The site poses a mixed chemical problem: nonpolar side chains on the target's helices lie beside both acidic and basic ones, so a binder has to cover a greasy surface while accommodating the charges around it. The target is M-phase inducer phosphatase-like isoform X1 from Aethina tumida, possibly a single domain of it, and the binder is a 65-residue helical miniprotein. All structures here are modelled, and every binding outcome is a prediction drawn from those models rather than a measurement.

Target sequence: MRSIQGDTNSKGSTLKALIDGKYKNVISKFTIVDCRYPYEFEAGHIEGAINVYKQEHCLELFADMAASEQPRNARNILIFHCEFSIERGPNMYKYLRQKDRALNADMYPLLCYPEIYVLKTGYSKYFEEYPETCVPRGYKTMLDTGSRVELEYFRYKSEHRSARKVTSKHRRRVQPLQKLQMQRRTLF

Starting binder: MRKIKFTPKKLDVIEKFLEISDIELESLAELRRERLERMPPGQSPEIVARFFEIFEKARRRIEAR

Predicted structure:
Amino acid sequence: MRSIQGDTNSKGSTLKALIDGKYKNVISKFTIVDCRYPYEFEAGHIEGAINVYKQEHCLELFADMAASEQPRNARNILIFHCEFSIERGPNMYKYLRQKDRALNADMYPLLCYPEIYVLKTGYSKYFEEYPETCVPRGYKTMLDTGSRVELEYFRYKSEHRSARKVTSKHRRRVQPLQKLQMQRRTLF
Amino acid sequence: MRKIKFTPKKLDVIEKFLEISDIELESLAELRRERLERMPPGQSPEIVARFFEIFEKARRRIEAR
């Protein structure tokens, strides 16, 4: 699966079989990466999932790989999802792959996580089909009316972080894009 | 929250990740706090010192942007 970059979907039934150990002789390790906000995760999540709702949290996945004693060719897969697997999950997957390429630029085409899947239809559908594999057994939507304070907090930080990045790009200081352009000019 | 032991290999990856990250100062400070809270008691002084050095180096690099 070397050419797949965020377009490999996994059905809930396939994830259920993975959790049940159907592929234990083929897959060395799998990690379910739940990209929902903490109040959603705490209300119920797939057993064994980790909560990665900030881009910088991806460092843990790379640090864990570096500490692993597994061979490089061992199949260590990641399964990303969010509530519906449309925005938060796929975007976090793209970020992780981008950083994986950057961390391993000297060793192209090597990646820490060459095999990544996105759980199709997210936690919403998975919980409906396999609630017994979720702990606690519950599902709280991102837009839950009882969690508006938390939702506003996480959206505020996301929107203001994005606005700050745009504003920083309009500042007179050198930006990452400018650095890349200078590097290209140096090489040529 | 589960405690996570830092090793030299983990710190190497954290340092490189922060070097290639476009993380902002507020987020860097939050990340440092989160990781420090997960550090178990009894980590060697060398590991603790290196942890702080890595984050200070990242802070200085970001401030120089």
């Amino acid at each position: 699966m070397r050419s797949i970059q965020g377009d490999t979907n996994s059905k809930g039934s396939t994830l259920k079989a993975l959790i049940d150990g159907k592929y234990k002789n083929v897959i060395s390790k799998f990690t379910i990466v739940d990209c929902r906000y903490p109040y959603e995760f705490e209300a119920g999540h797939i057993e064994g999932a980790i909560n990665v709702y900030k881009q910088e949290h991806c460092l843990e996945l790379f640090a864990d790989m570096a500490a692993s004693e597994q061979p490089r060719n061992a199949r260590n897969i990641l399964i990303f999802h969010c509530e519906f697997s449309i925005e938060r999950g796929p975007n976090m997957y793209k970020y992780l792959r981008q950083k994986d390429r950057a961390l391993n630029a000297d060793m192209y085409p090597l990646l820490c996580y060459p095999e990544i899947y996105v759980l199709k239809t997210g936690y919403s559908k998975y919980f409906e089909e396999y609630p017994e594999t979720c702990v606690p057994r519950g599902y709280k939507t991102m837009l839950d009316t009882g969690s508006r304070v938390e939702l506003e907090y996480f959206r505020y930080k996301s929107e203001h972080r994005s606005a700050r990045k745009v504003t920083s790009k309009h500042r007179r200081r050198v930006q990452p894009l400018q650095k890349l352009q200078m590097q290209r000019r140096t090489l040529f | 929250m589960r405690k996570i032991k830092f090793t030299p290999k983990k710190l190497d990856v954290i340092e490189k990740f922060l070097e290639i990250s476009d993380i902002e100062l507020e987020s860097l400070a939050e990340l440092r706090r989160e990781r420090l809270e997960r550090m178990p008691p009894g980590q060697s002084p060398e590991i603790v010192a290196r942890f702080f050095e890595i984050f200070e180096k990242a802070r200085r690099r970001i401030e120089a942007r």

At the start, the binder's first helix lays Val13, Ile14, Phe17 and Ile20 along a target surface that includes Leu59, Phe62, Tyr95 and Leu103. Its second helix brings Leu31 against target Glu56 and Leu59, with charged neighbours reaching Lys54, Glu60 and Lys157. Each variant is compared with the baseline, the best design so far.

## Variant 1: A64S

A64S yields a binder predicted to be about equivalent to the baseline. Position 64 lies in the binder's third helix, and neither alanine nor serine holds a contact with the target, so the added hydroxyl has no partner there. The baseline keeps Ala64.

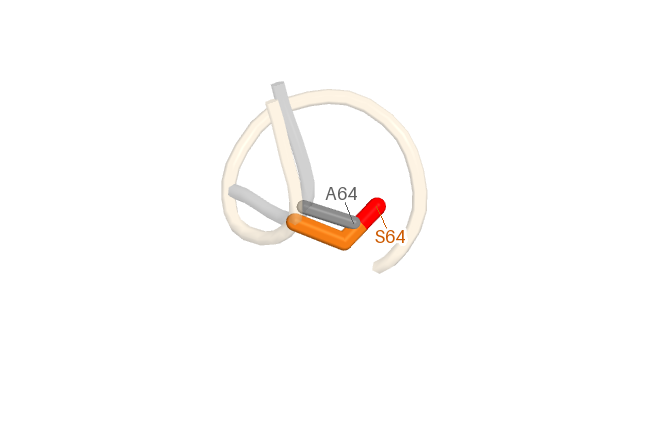
The A64S swap, with no target residue near enough to draw; in the close-ups, old side chains are gray, new ones orange and target residues blue. Here and below, any dashes link polar atoms that lie close in one sampled model; only those that persist from model to model count as bonds in the text.

## Variant 2: F6L, P40A, F52N

For F6L, P40A and F52N together, the predicted outcome is a gain of affinity. Binder positions 6 and 40 are in loops and 52 is in the third helix. None engages the target before or after, so the contacts do not explain the gain. An effect on the binder's own fold is possible, but no single swap can be credited. All three enter the baseline.

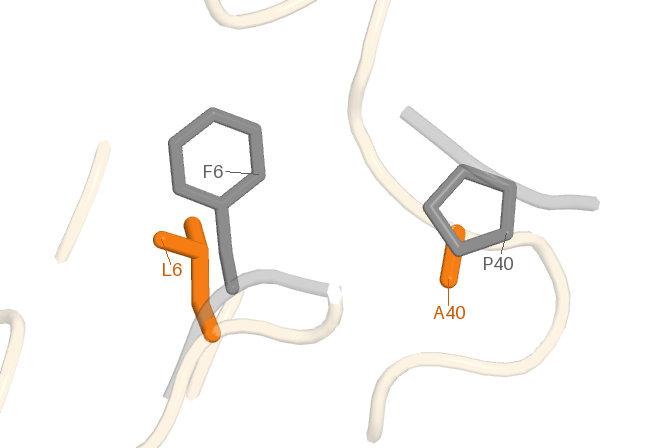
The F6L and P40A swaps, with no target residue close enough to appear.

## Variant 3: D22N, L31V, R38Y

Against the new baseline, D22N, L31V and R38Y compute as far worse. Neutral Asn22 gives up the binder loop's salt bridge to target Arg164. The shorter Val31 still meets target Glu56 but no longer Leu59, and Tyr38 loses the arginine's packing and backbone hydrogen bond with target Phe188. The pose shifts, and other contacts go, including the salt bridge from binder Lys10 to Asp64. Any of these losses could contribute, and the swaps are dropped.

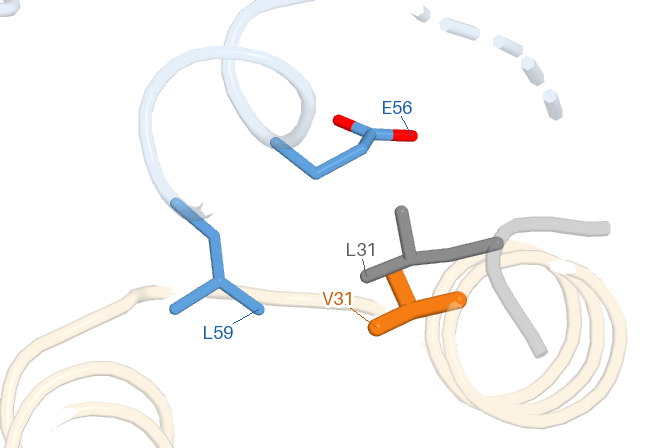
The L31V swap beside target Glu56 and Leu59.

## Variant 4: L31Y

With L31Y in place, the binder is predicted to fall far short of the baseline. Tyrosine keeps the leucine's contacts with target Glu56 and Leu59 and adds His57, but binder Phe17 loses its packing against Glu56. The larger ring probably crowds a spot where both binder helices meet the target. Leu31 stays.

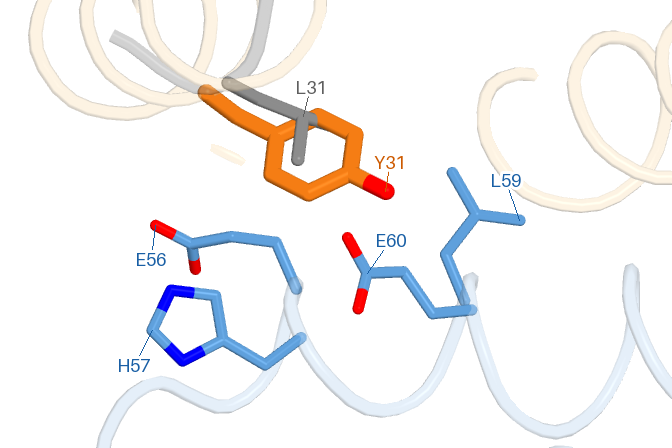
The L31Y swap among target Glu56, His57, Leu59 and Glu60.

## Variant 5: E30L, E34S, R38V

Combining E30L, E34S and R38V yields a much looser binder in the prediction. These swaps strip charge from one face of the binder's second helix. Leu30 only grazes target Lys54, where glutamate paired with both Lys54 and Lys157. Ser34 loses the hydrogen bond to His57, and Val38 leaves Phe188. The pose moves, and although binder Ser27 gains a hydrogen bond to Glu56, Phe17 and Leu31 lose some packing. This polar edge seems to suit long, charged side chains, and the baseline retains them.

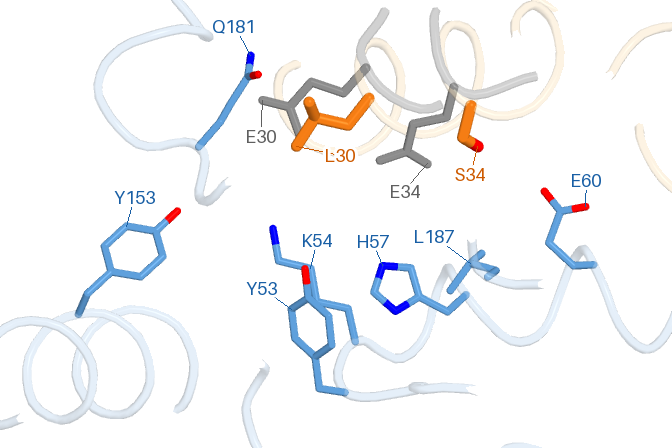
The E30L and E34S swaps near target Lys54, His57 and Tyr153.

## Variant 6: I20V, E26R, R38K

The predicted outcome for I20V, E26R and R38K is a loss of affinity. Binder Val20 keeps the backbone hydrogen bond to target Lys99 and the packing on Ala102 and Leu103, but no longer packs against Lys99. Arg26 reverses a charge that paired with target Lys157 and merely brushes Tyr156. Lys38 trades Phe188 for a salt bridge to Glu60. The pose shifts, and the new pairing apparently does not cover the losses. The baseline stands.

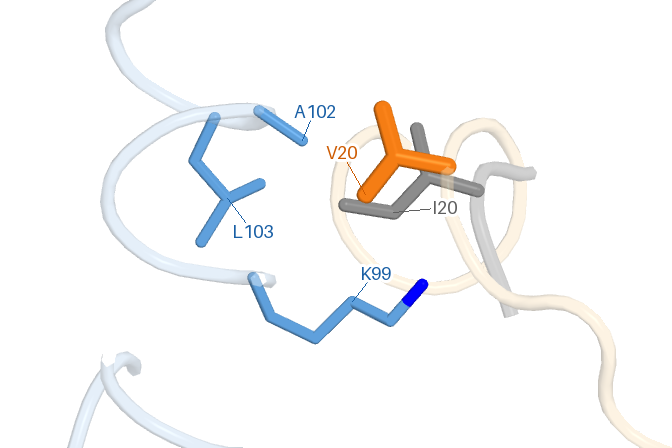
The I20V swap against target Lys99, Ala102 and Leu103.

## Variant 7: E34Y

E34Y alone is modelled as far worse than the baseline. The binder's glutamate hydrogen-bonds to target His57, whereas tyrosine rests on Glu60 instead. Binder Ser27 gains a bond to Glu56, but in the first helix Lys10 and Val13 both leave Ala63, and Lys10 loses Asp64. A bulky ring on one helix may therefore unsettle the other. Glu34 is kept.

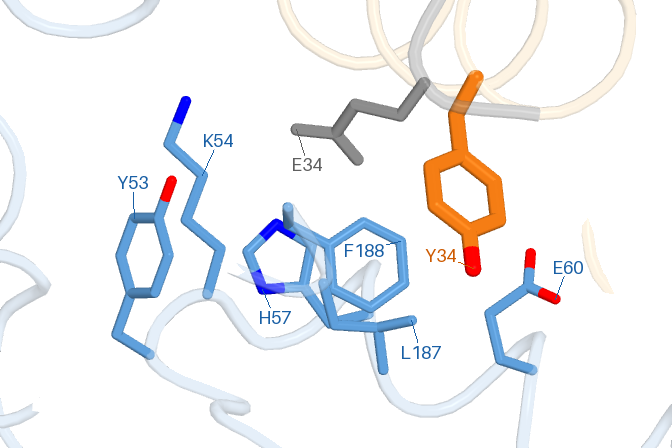
The E34Y swap near target Lys54, His57 and Glu60.

## Variant 8: K9E, L31Y, R35L

Carrying K9E, L31Y and R35L, the binder appears in the model to underperform the baseline by a wide margin. Glu9 forfeits the salt bridge to target Glu69, and Leu35 the one to Glu60. Tyr31 spreads onto His57 and Glu60, even hydrogen-bonding to the latter, yet binder Phe17 again comes away from Glu56. Since L31Y is costly by itself, the price of the lost salt bridges is unclear. None of the swaps is kept.

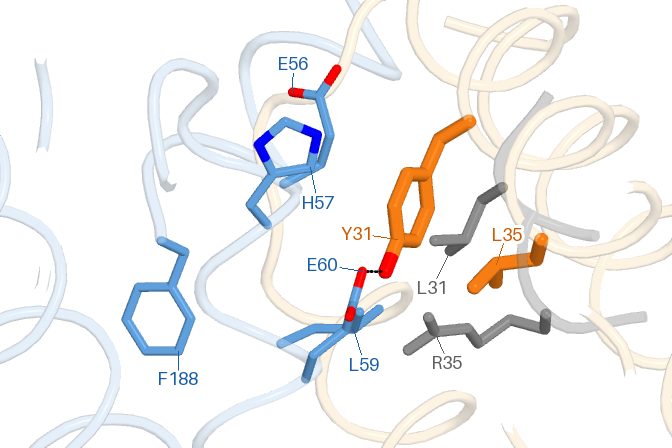
The L31Y and R35L swaps beside target Glu56, His57, Leu59 and Glu60.

## Variant 9: V13I, F17G, L31F

V13I, F17G and L31F yield a binder predicted to be far weaker. The model cannot place it reliably, so its new contacts are unknown. In the baseline, Val13 covers target Phe62, Ala63 and Ala66, while Phe17 spans Glu56, Leu59, Phe62, Tyr95 and Lys99. Glycine removes that central ring and tends to destabilize helices. It is a likely cause, though the added bulk at binder positions 13 and 31 may also matter. The baseline is unchanged.

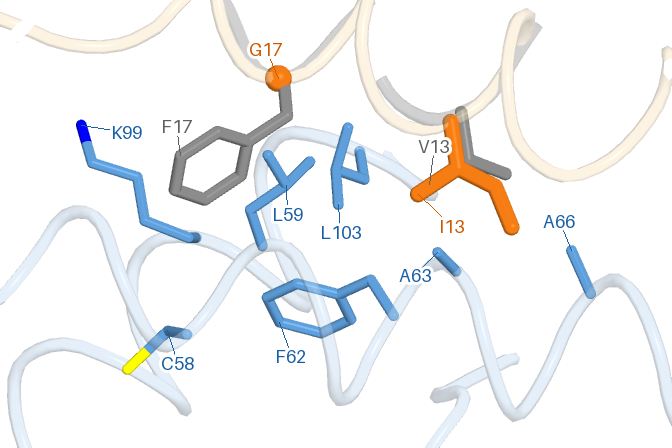
The F17G and V13I swaps laid onto the baseline's pose, near target Leu59, Phe62, Ala63 and Lys99.

## Variant 10: I4A, K16E, E24R

For I4A, K16E and E24R, the prediction is a large loss of affinity. Binder Ile4 had only a marginal contact with target Glu60, and alanine has none. Glu16 still packs on Leu103 but cannot donate the lysine's hydrogen bond to its backbone. Arg24 leaves target Arg164 and lies loosely by Tyr156, His160 and Ala163, a positive charge probably ill suited to this basic stretch. The pose shifts and binder Lys10 loses Asp64. These swaps are discarded.

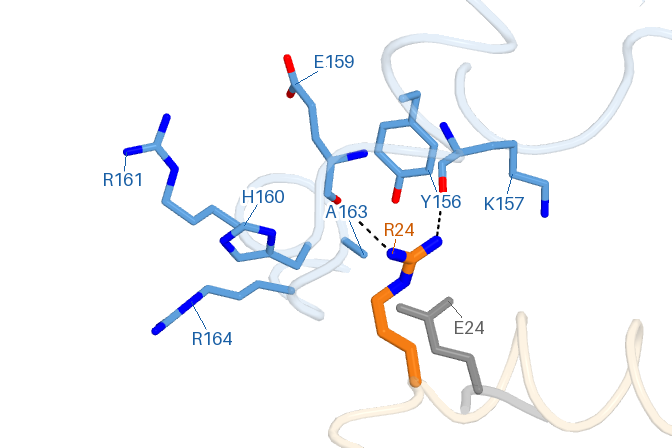
The E24R swap near target Tyr156, His160, Ala163 and Arg164.

## Variant 11: E24D

E24D computes as better than the baseline. Glutamate in this binder loop packs on target Arg164, while aspartate makes no lasting contact, so contacts do not account for the gain. The shorter side chain may suit the loop while keeping a negative charge near the target's arginines. Asp24 is carried forward.

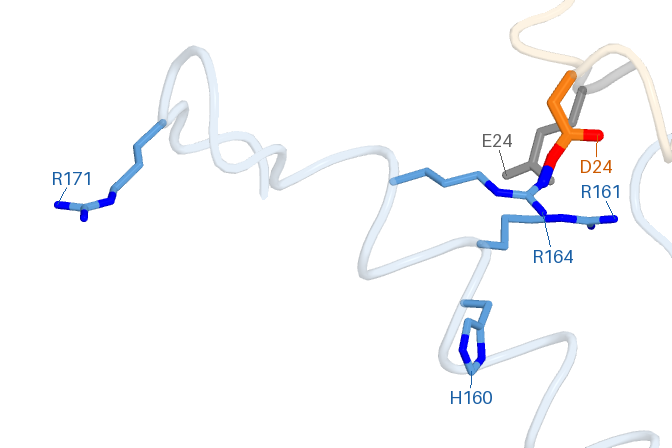
The E24D swap near target His160, Arg161, Arg164 and Arg171.

## Variant 12: A29D, R35Q, A40E

With A29D, R35Q and A40E in place, the binder is expected to outbind the baseline. Gln35 replaces the salt bridge to target Glu60 with a neutral hydrogen bond, and binder Ser27 loses its bond to Arg161. Positions 29 and 40 stay clear of the target. Each swap makes the binder more negative, which might suit the target's nearby basic residues, but their effects cannot be separated. All three join the baseline.

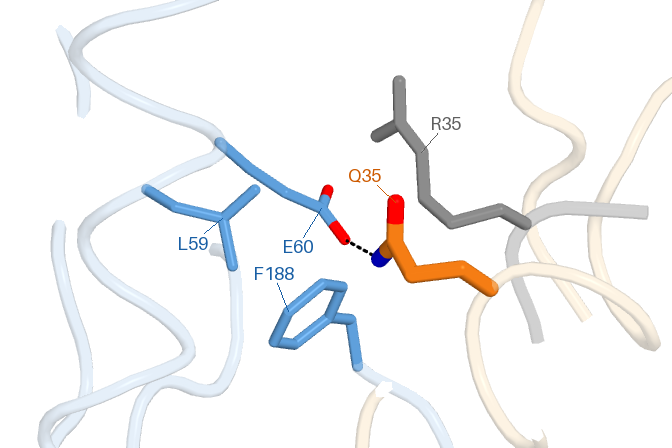
The R35Q swap beside target Leu59, Glu60 and Phe188.

## Variant 13: L31W, E34K, R38L

L31W, E34K and R38L yield a much looser predicted binder. Trp31 keeps target Leu59 and hydrogen-bonds to Glu60, but leaves Glu56. Lys34 loses the glutamate's salt bridge to Lys54 and its bond to His57, and Leu38 loses the salt bridge that Arg38 now makes with Glu60. Binder Phe17 exchanges Cys58 for Leu103, and Ser27 bonds to Glu56. Extra bulk and lost charge pairing plausibly both contribute. The baseline holds.

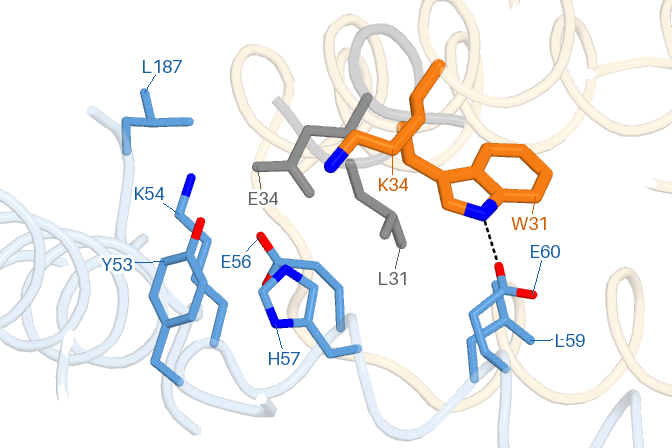
The L31W and E34K swaps among target Lys54, Glu56, His57, Leu59 and Glu60.

## Variant 14: D24E, S27R, L31V

The predicted outcome for D24E, S27R and L31V is a steep loss of affinity. Glu24 undoes an earlier gain and only skims target His160. Arg27 reaches further than serine, packing on Glu56 and Lys157 and bonding to the Lys157 backbone, but it puts positive charge beside Lys54 and Lys157. Val31 again misses Leu59. Binder Phe17 also loses Cys58, and Glu34 loses His57. Repulsion and poorer packing may outweigh the new contacts, and nothing is carried forward.

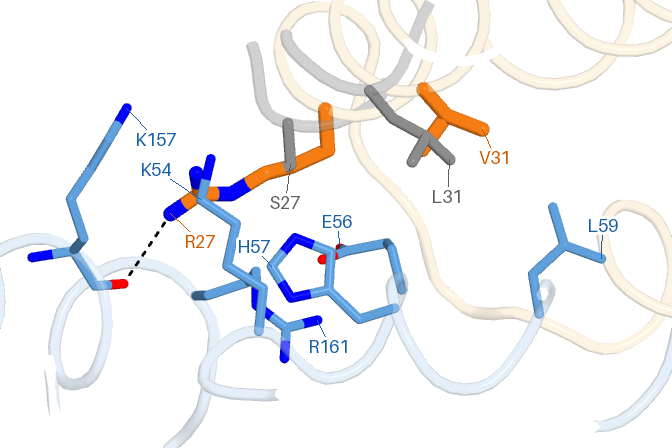
The S27R and L31V swaps near target Lys54, Glu56, Leu59 and Lys157.

## Variant 15: V13L

V13L is modelled as far worse than the baseline. Leucine touches the same target residues as valine, Phe62, Ala63 and Ala66, but binder Phe17, a helical turn away, loses Cys58 and Tyr95. The longer side chain probably props the helix away from this shallow surface. Val13 stays.

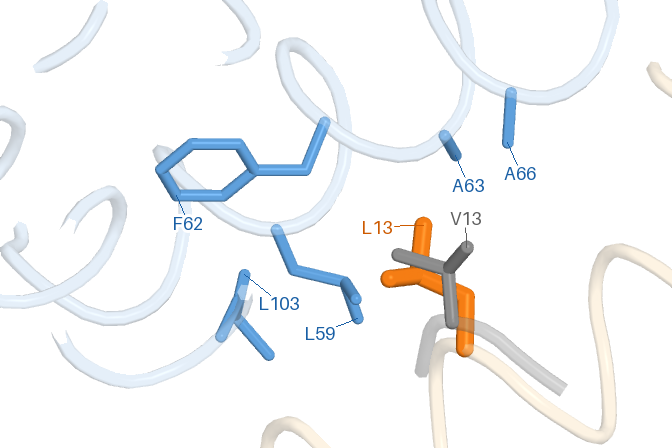
The V13L swap against target Phe62, Ala63 and Ala66.

## The resulting design

The best design overall is variant 12, which differs from the start by F6L, E24D, A29D, R35Q, P40E and F52N. It is predicted to bind far better than the starting binder, with a confidently modelled interface.

Final binder: MRKIKLTPKKLDVIEKFLEISDIDLESLDELRREQLERMEPGQSPEIVARFNEIFEKARRRIEAR

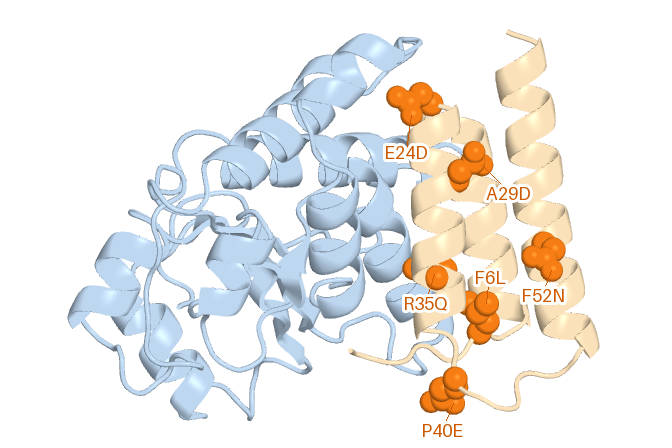
The whole final complex, with the target pale blue, the binder pale orange and the side chains that differ from the start as orange spheres.

## What this target wants

The predictions favor a closely fitted nonpolar core. Binder Phe17 lies at its centre, against target Leu59, Phe62, Tyr95 and their neighbours, supported by Ile14 and Ile20. Position 13 prefers compact valine to leucine. Position 31 does best with leucine: every variant with valine or an aromatic there fares far worse, although only tyrosine is tested alone.

Around that core, the models favor acidic binder residues at 26, 30 and 34, facing target Lys157, Lys54 and His57. Binder Lys9, Lys10 and Arg38 pair with target Glu69, Asp64 and Glu60, and a neutral glutamine at 35 serves as another partner for Glu60. Apart from Glu34, support for these choices comes from modelled contacts and grouped swaps.

The predictions argue against added bulk at 13, 31 and 34, removal of the Phe17 ring, and positive charge facing the target's lysines and arginines. The computed gains come with swaps at or beyond the rim, such as the short acid at 24, that leave the core side chains in place.